The target is dihydrofolate reductase from a Verrucomicrobiales bacterium: MVEVTLIAAVSADGFISCGRGIPWDLPEDKKHFRAYAEKKWLLLGRVTHSEMSGWFRDHHPLVMTRDAGCKVTPGQCVASVEEALHLAESADQPELLVCGGSQIYAEAMPFADKLVITHVDRILGAGLPFPKIHRQSWEPVSRIIHGTDALHDISFEIITWRRVAALPGAGWTVGEAA

The starting antibody Fv, numbered sequentially along each chain: VH: EVQLQESGPSLVKPSQTLSLTCSVTGDPLASNYISWIRKFPGNKLEYMGYIYKDGNKFYHPSLKSRISITRDTSKNQHYLQLSSVTTEDTATYYCANLLRDYWGEGTLVTVSA VL: DIVLTQSPATLSVTPGDSVSLSCRASQSISRRLHWYQQKSHESPRLLIKYVTMLVSGIPSRFSGSGSGTDFTLSINSVETEDFGMYFCQQVYGKPYTFGGGTKLEIK

Structure prediction before any mutation:
């Protein structure tokens, strides 16, 4: 079974960008992302793939697009999260790492088993959203805090979230008369 | 409009090879992943196997010695062959892209002397 | 193979009733479960994927719940077009398998 993980840096008010690229410079978060993504299969959009040009090494990027003629280097094109999962499963991969952007996160969130989120202590006010993390569905399982320093004018914390097992009770209805 | 259509003989004799064709039209992405599923009398569904656009295949272990799933990309056609059939292979056969929820109409194949 | 057991085999209801259909797996399959509807002389139609994801075009009266080994398809206020067969499918392990089905019929 392939574990689906979303990895992202998100503002305090829920945005991954201001619409004109990455709105912060966090060297330790970049280091965290590179370490986490090492040797993994990645699911991402065409824009994100292009922004990461020259970054890929021993990674396997899967670019999600409906364009049947899509060709990318490095990596390959898929039409859906399900197709990406199929490929990762066929290659015996333990994890599919979803790297954005906003639409890709939204489509992948229902499949996600784990979230690795850098919560950036900054309010953007507008931009491209990350899907809401519903606390009834997600529990934090680890937390790393990075305060401000010489290289970081914004504090942040990296929280790993795990999907909560099925909610207790009959929230998913056992047929009741109206 | 995406369309999947099964074709082939509706009657096959025991011990012969059942051969079906799945024709895919409308969206080239629908041809990337084709599964074969059959429905027995009594409403039991069985997943038989798939072929992916890169040639990767899966066959149900109980069928592995008798089944072949192939494709012809130039014709947008996929093929099912099931050898050494018995009356227990009588079923409605579907081709489908289960990743995108496209199903053929199904074709009933009866195995009878 | 992972066995999916659906219950009841037949469920007789009046339009307007709310119902639940059960699917139980012989081992944990996480959230890798789909629900299909099949009416007479039609191909299966996907209703819900990955337990809770309602497919585009499927009415909101359909919902799914569960995880692990126990799963439920719920229909709030059954309509006349809802009568037919319902199948669950697991996509956790190959070979993928289907449940035996539940027939939803008019009382």
């Amino acid at each position: 079974m392939v574990e689906v993980t979303l990895i992202a840096a998100v503002s305090a008010d829920g945005f991954i960008s201001c619409g004109r690229g990455i709105p912060w410079d966090l060297p330790e978060d970049k280091k965290h992302f590179r370490a986490y993504a090492e040797k993994k299969w990645l699911l991402l959009g065409r824009v994100t793939h292009s922004e990461m040009s020259g970054w890929f090494r021993d990674h396997h990027p899967l670019v999600m697009t409906r364009d049947a003629g899509c060709k990318v280097t490095p990596g390959q094109c898929v039409a859906s999260v399900e197709e990406a999962l199929h490929l990762a499963e066929s290659a015996d991969q333990p994890e599919l790492l979803v790297c954005g952007g906003s639409q890709i996160y939204a489509e992948a969130m229902p499949f996600a088993d784990k979230l690795v989120i850098t919560h950036v202590d900054r309010i953007l006010g507008a931009g491209l959203p990350f899907p809401k993390i519903h606390r009834q569905s997600w529990e934090p399982v680890s937390r790393i805090i990075h305060g401000t320093d010489a290289l970081h004018d914004i504090s942040f914390e990296i929280i790993t979230w795990r999907r909560v097992a099925a909610l207790p009770g009959a929230g998913w209805t056992v047929g009741e008369a109206a | 409009e995406v369309q999947l259509q099964e074709s082939g003989p509706s009657l096959v004799k025991p011990s012969q090879t059942l051969s079906l064709t799945c024709s895919v039209t409308g969206d080239p992405l629908a041809s990337n992943y084709i599964s074969w599923i059959r429905k027995f009398p009594g409403n039991k569904l069985e997943y038989m196997g798939y072929i992916y656009k890169d040639g990767n295949k899966f066959y149900h272990p109980s069928l592995k010695s008798r089944i072949s799933i192939t494709r012809d990309t130039s014709k947008n056609q996929h093929y099912l062959q099931l050898s050494s059939v018995t009356t227990e292979d009588t079923a409605t056969y579907y081709c489908a892209n289960l990743l995108r929820d496209y199903w053929g109409e199904g074709t009933l194949v009866t195995v009878s002397a | 193979d992972i066995v999916l057991t659906q219950s009841p085999a037949t469920l007789s209801v009046t339009p307007g009733d709310s119902v639940s259909l059960s699917c139980r797996a012989s081992q944990s399959i996480s959230r890798r479960l789909h629900w299909y509807q099949q009416k007479s002389h039609e191909s299966p139609r996907l209703l819900i994927k990955y337990v809770t994801m309602l497919v585009s075009g499927i009415p909101s009266r359909f919902s799914g719940s569960g995880s692990g080994t126990d799963f439920t398809l719920s229909i709030n206020s059954v309509e006349t077009e809802d009568f037919g067969m319902y199948f669950c499918q697991q996509v956790y392990g190959k070979p993928y398998t289907f449940g035996g089905g539940t027939k939803l019929e008019i009382k």

Every structure here is computed, and every verdict on binding comes from a prediction of the interface rather than a measurement.

## Heavy 29 and 54, light 32 and 51

The first variant, heavy L29R/D54N with light R32K/V51A, is probably a weaker binder than its parent, the starting design. Heavy L29 lies against target R66, A68 and A79. Arginine keeps A68 and hydrogen-bonds to the R66 backbone, but gives up A79. Light K32 still reaches target M1 but lacks arginine's hydrogen bond to the V2 backbone. The other two positions contribute little contact. Either trade could be costly, and the parent stays.

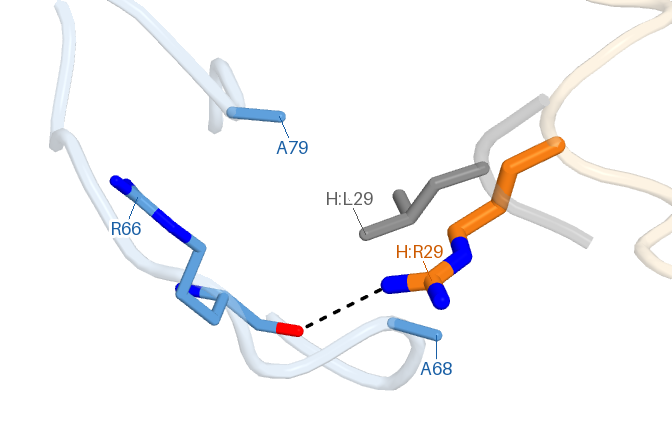
Heavy L29R near target R66, A68 and A79, with the old side chain gray, the new one orange and the target blue. The close-ups each come from a single predicted structure, whose polar contacts are dashed; some don't hold up in repeat predictions, and the text doesn't count them.

## Two neighbors in CDR-L2

Light V51A/T52F improves predicted engagement of the target. Position 51 makes no lasting contact either way, while the new phenylalanine grazes target P110 and R163, which threonine did not. Heavy L99 also picks up target H86. A little more buried surface may explain the gain, and this variant becomes the parent.

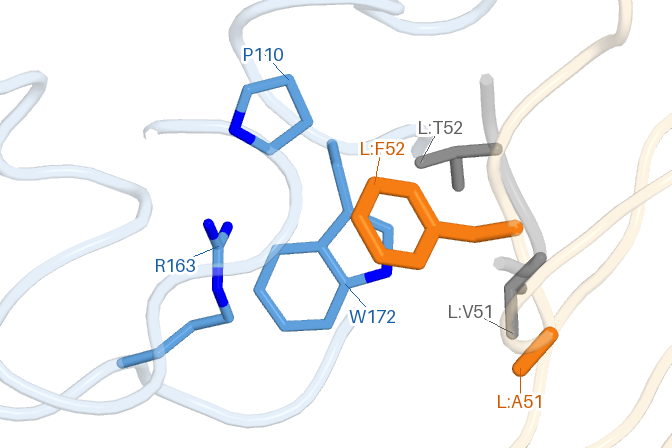
Light T52F and V51A, with target P110, R163 and W172.

## Histidines and an aspartate

Heavy Y50H with light R31D/L54I/Y96H pushes predicted binding sharply downward. The variant has no reliably modelled pose, so only the parent's contacts offer clues. There, heavy Y50 rests on target H86, and light R31 in CDR-L1 forms a salt bridge with target D113. Aspartate would turn that attraction into repulsion, a plausible cause, though not an isolated one.

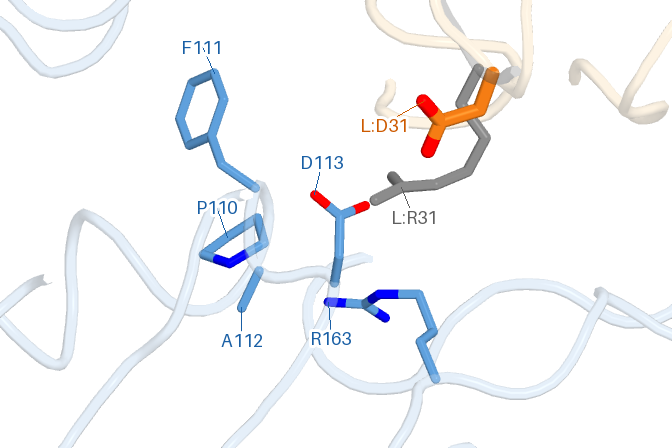
Light R31D laid onto the parent's pose, with target P110, F111, A112, D113 and R163.

## Heavy 33 and light 30

Predicted affinity after heavy Y33K and light S30E is greatly reduced. Heavy Y33, in CDR-H1, leans on target H86. Lysine keeps that contact and adds a hydrogen bond, and light E30 meets target M1 more fully than serine did. However, the binder shifts and heavy L99 loses H86. A flexible, charged chain may be a poor substitute for tyrosine here.

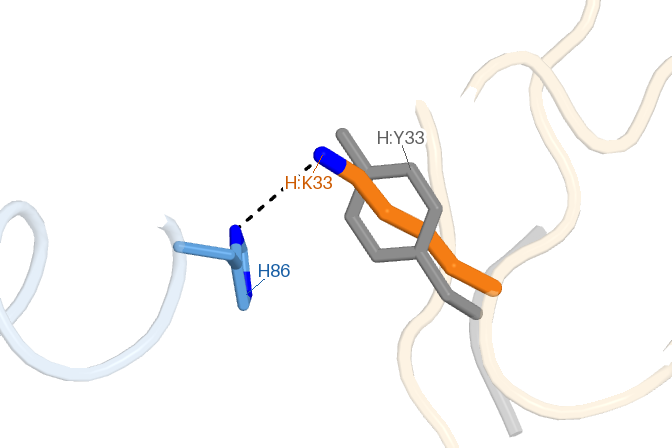
Heavy Y33K beside target H86.

## Heavy 32 and two light-chain tyrosines

For heavy N32H with light Y50N/Y92M, the model reports impaired binding. Light positions 50 and 92 still touch target F111 and M1, respectively, while heavy 32 trades a faint contact with target E83 for one with A68. The pose moves, and light R32 leaves M1. Small, polar asparagine may cover the greasy F111 less well than tyrosine does.

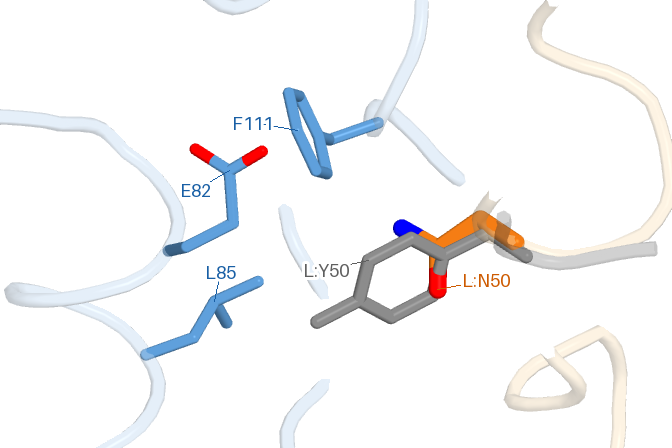
Light Y50N, with target E82, L85 and F111.

## Heavy 29 and both third loops

With heavy L29S/D101Y and light G93S, the binder is expected to grip more tightly. Serine abandons heavy L29's contacts with target R66, A68 and A79, and light 93 stays off the interface. In the shifted pose, heavy Y101 lies against target E82 and hydrogen-bonds to it, where aspartate made no contact. Replacing an acid with a hydrogen-bond donor suits this acidic helix and is the likeliest explanation. All three edits carry forward.

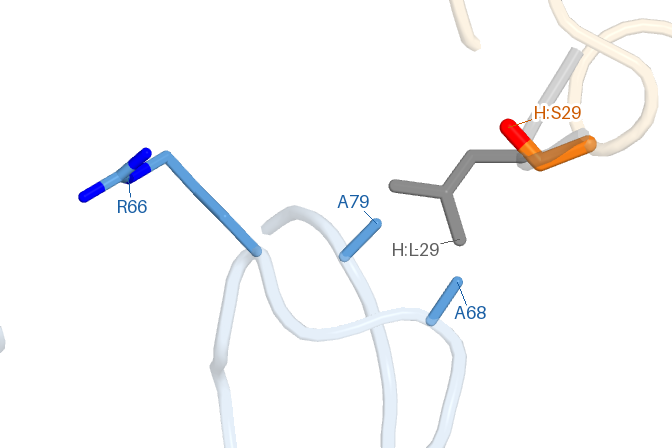
Heavy L29S, with target R66, A68 and A79.

## Heavy 33 and light 31

The heavy Y33Q, light R31D variant is probably a far weaker binder than the new parent, and the model cannot place it with confidence. The edits remove the ring against target H86 and an arginine that bonds to target D113 and the backbone of F111 and A112. Both positions have appeared in steep losses already, so the blame cannot be divided.

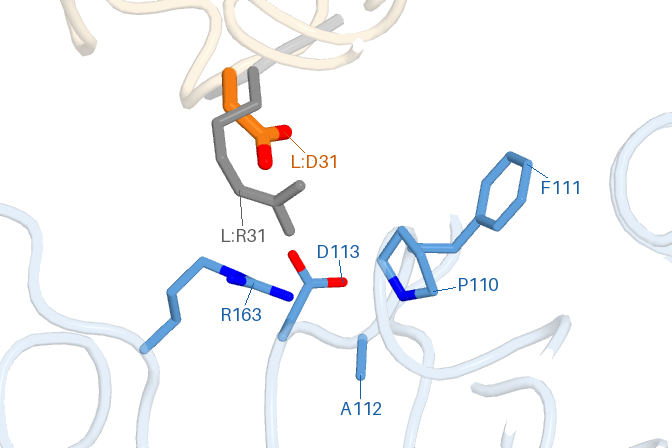
Light R31D overlaid on the parent's pose, near target P110, F111, A112, D113 and R163.

## Trimming four side chains

Heavy Y52F/Y101G with light R32K/F52G brings a large loss in predicted engagement. Heavy F52 still covers target E83, H86 and L87, but has no hydroxyl to bond to E83. The glycines erase heavy 101's hold on target E82 and light 52's on P110. Light K32 only brushes target M1 and V2, losing arginine's backbone bond and its salt bridge to E89. The binder shifts, and new bonds from heavy N32 and K53 apparently cannot compensate.

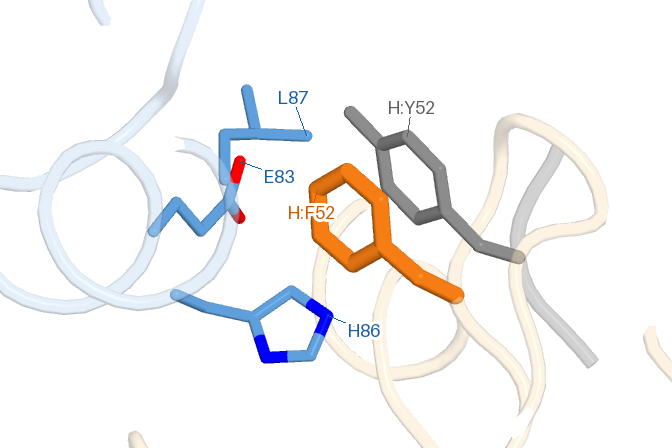
Heavy Y52F against target E83, H86 and L87.

## Hydrophobic swaps in the second loops

Heavy N56L with light Y50I/M53W leaves predicted binding about where it was. Light W53 spreads across target M109, P110, W172 and A178 and bonds to the P110 backbone, but gives up methionine's contact with F111. Light I50 keeps F111 and loses E82, while heavy L56 forfeits a hydrogen bond to target S90. Gains and losses seem to cancel in the altered pose, and the parent is kept.

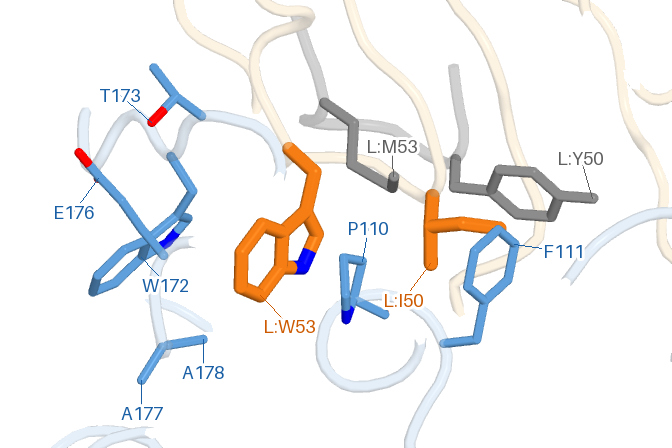
Light M53W and Y50I, with target P110, F111, W172 and nearby C-terminal residues.

## Heavy 33 and 99

Expected affinity falls steeply after heavy Y33F/L99N. Phenylalanine still sits against target H86. Heavy L99, in CDR-H3, spans target E82, E83 and H86, whereas asparagine reaches only E82. That lost coverage is the visible suspect, although the missing tyrosine hydroxyl may matter too. New hydrogen bonds from heavy N32 and Y50 do not rescue the variant.

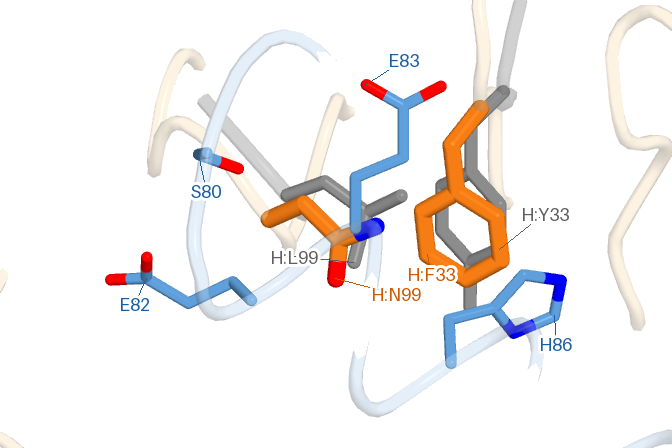
Heavy L99N and Y33F, with target S80, E82, E83 and H86.

## Rearranging the aromatics

The model finds binding essentially unaltered by heavy Y52V/L99Y with light S30D/Y96F. Heavy V52 leaves target E83, H86 and L87 for S90, but heavy Y99 keeps leucine's contacts and supplies its own hydrogen bond to E83. One tyrosine may be standing in for another. As the pose shifts, light F96 settles against target E89, while light D30 sits near the like-charged target D113. The parent stays.

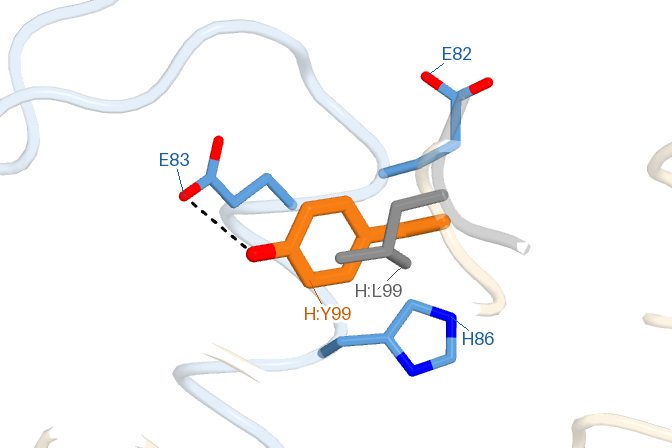
Heavy L99Y, with target E82, E83 and H86.

## Light 30 and 50

The light S30T/Y50R form is predicted to hold the target less tightly. Threonine loses serine's faint contacts with target M1 and D113. Arginine at 50 touches target F111 but loses E82, despite their opposite charges. Light R32 switches its salt bridge from target E89 to D113, and light R31 loses its bond to the F111 backbone. As with asparagine, a polar side chain seems ill suited to light 50.

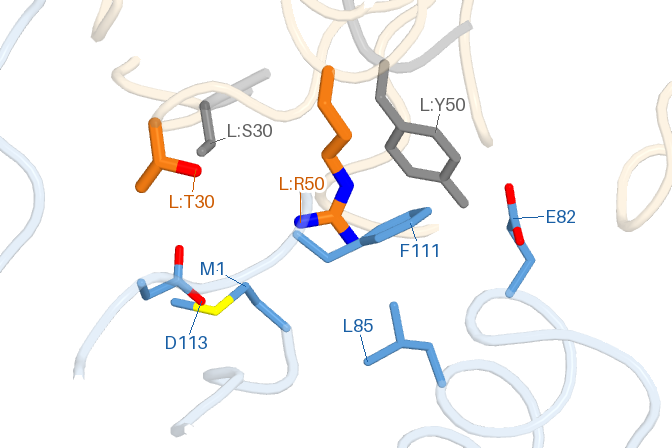
Light S30T and Y50R, with target M1, E82, L85, F111 and D113.

## Heavy 32, 57 and 58, light 54

Against the parent, heavy N32D/K57T/F58Y with light L54S is probably the stronger binder. None of these positions had a lasting target contact, and the only new proximity among them puts heavy D32 near the like-charged target E83. The pose shifts, with light Y96 gaining a hydrogen bond to target E89 as light R32 loses its salt bridge there. The contacts do not explain the improvement, but all four edits carry forward.

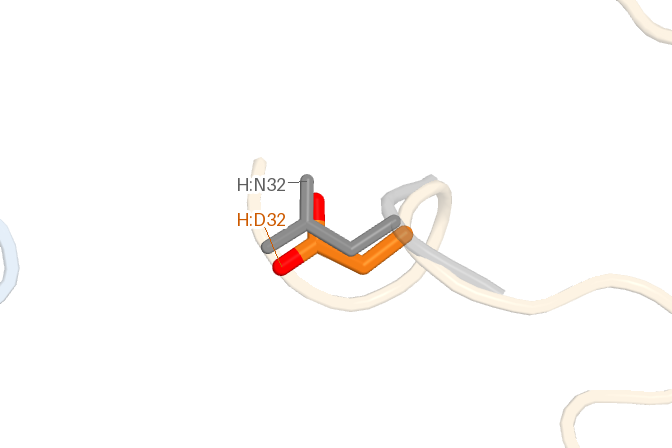
Heavy N32D, with no target residue close enough to be drawn.

## Four interface positions

Heavy Y52T/L99R with light R31T/K49S causes a large drop in predicted engagement, leaving no trustworthy pose. In the parent, heavy Y52 and L99 cover the helix around target E83 and H86, while light R31 and framework residue K49 form salt bridges with target D113 and E82. Disturbing all of these together is probably too much, and this variant is set aside.

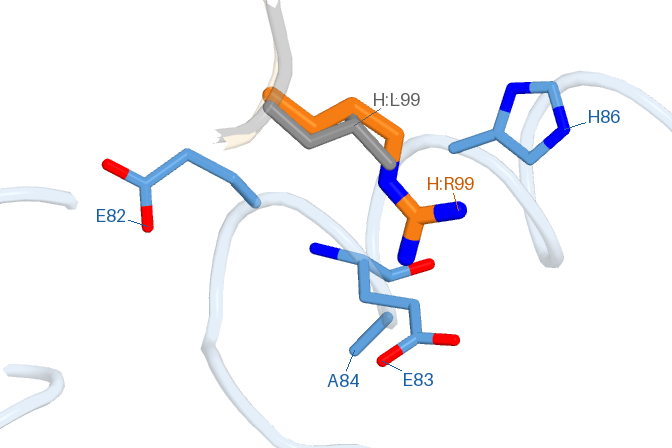
Heavy L99R laid onto the parent's pose, with target E82, E83, A84 and H86.

## Light 31 and 50

Light R31V/Y50F barely moves predicted binding. Valine keeps contact with target R163 and removes arginine's like-charge encounter with it, but loses the D113 salt bridge and the backbone bonds. In the shifted pose, light S30 bonds to D113 instead, and light F50 lies against target L85 and F111. Light R31 is therefore replaceable in this setting, though the parent is retained.

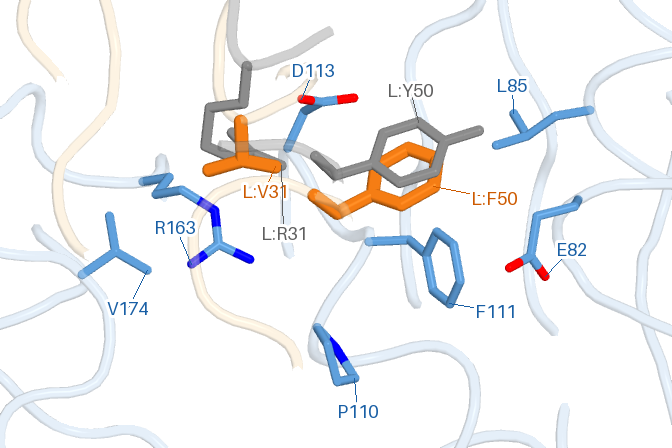
Light R31V and Y50F, with target residues including L85, F111, D113 and R163.

## What this target wants

The best design carries heavy L29S/N32D/K57T/F58Y/D101Y and light V51A/T52F/L54S/G93S. It has a confidently modelled interface and is predicted to bind far better than the start: VH: EVQLQESGPSLVKPSQTLSLTCSVTGDPSASDYISWIRKFPGNKLEYMGYIYKDGNTYYHPSLKSRISITRDTSKNQHYLQLSSVTTEDTATYYCANLLRYYWGEGTLVTVSA VL: DIVLTQSPATLSVTPGDSVSLSCRASQSISRRLHWYQQKSHESPRLLIKYAFMSVSGIPSRFSGSGSGTDFTLSINSVETEDFGMYFCQQVYSKPYTFGGGTKLEIK

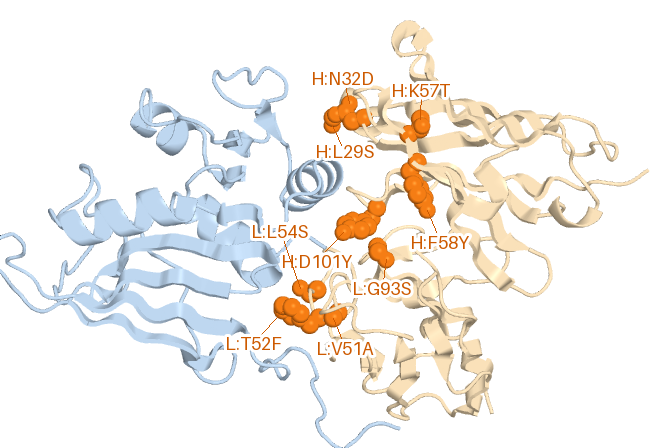
The final complex, with the target pale blue, the binder pale orange and the changed side chains as orange spheres.

Because edits came in groups, these preferences are inferences. The predictions favor covering the helix at target E82, E83 and H86 with large side chains: tyrosines at heavy 33, 50 and 101, and leucine or tyrosine at heavy 99. Heavy Y52 donates a hydrogen bond to E83, and its removal is tolerated only in the variant where heavy Y99 takes over. Heavy K53 and light K49 supply complementary charges, and light Y96 bonds to target E89.

Around target P110 and F111, the predictions favor hydrophobic or aromatic residues at light 50, 52 and 53. They also favor arginine at light 32, bonded to the target V2 backbone, and a hydrogen-bonding partner for target D113, whether light R31 or light S30. The contacts of heavy L29 appear dispensable.

The edits to avoid, on this evidence, are aspartate at light 31, lysine at light 32, asparagine or arginine at light 50 or heavy 99, and replacements for heavy Y33, each of which appears only in variants predicted to bind worse.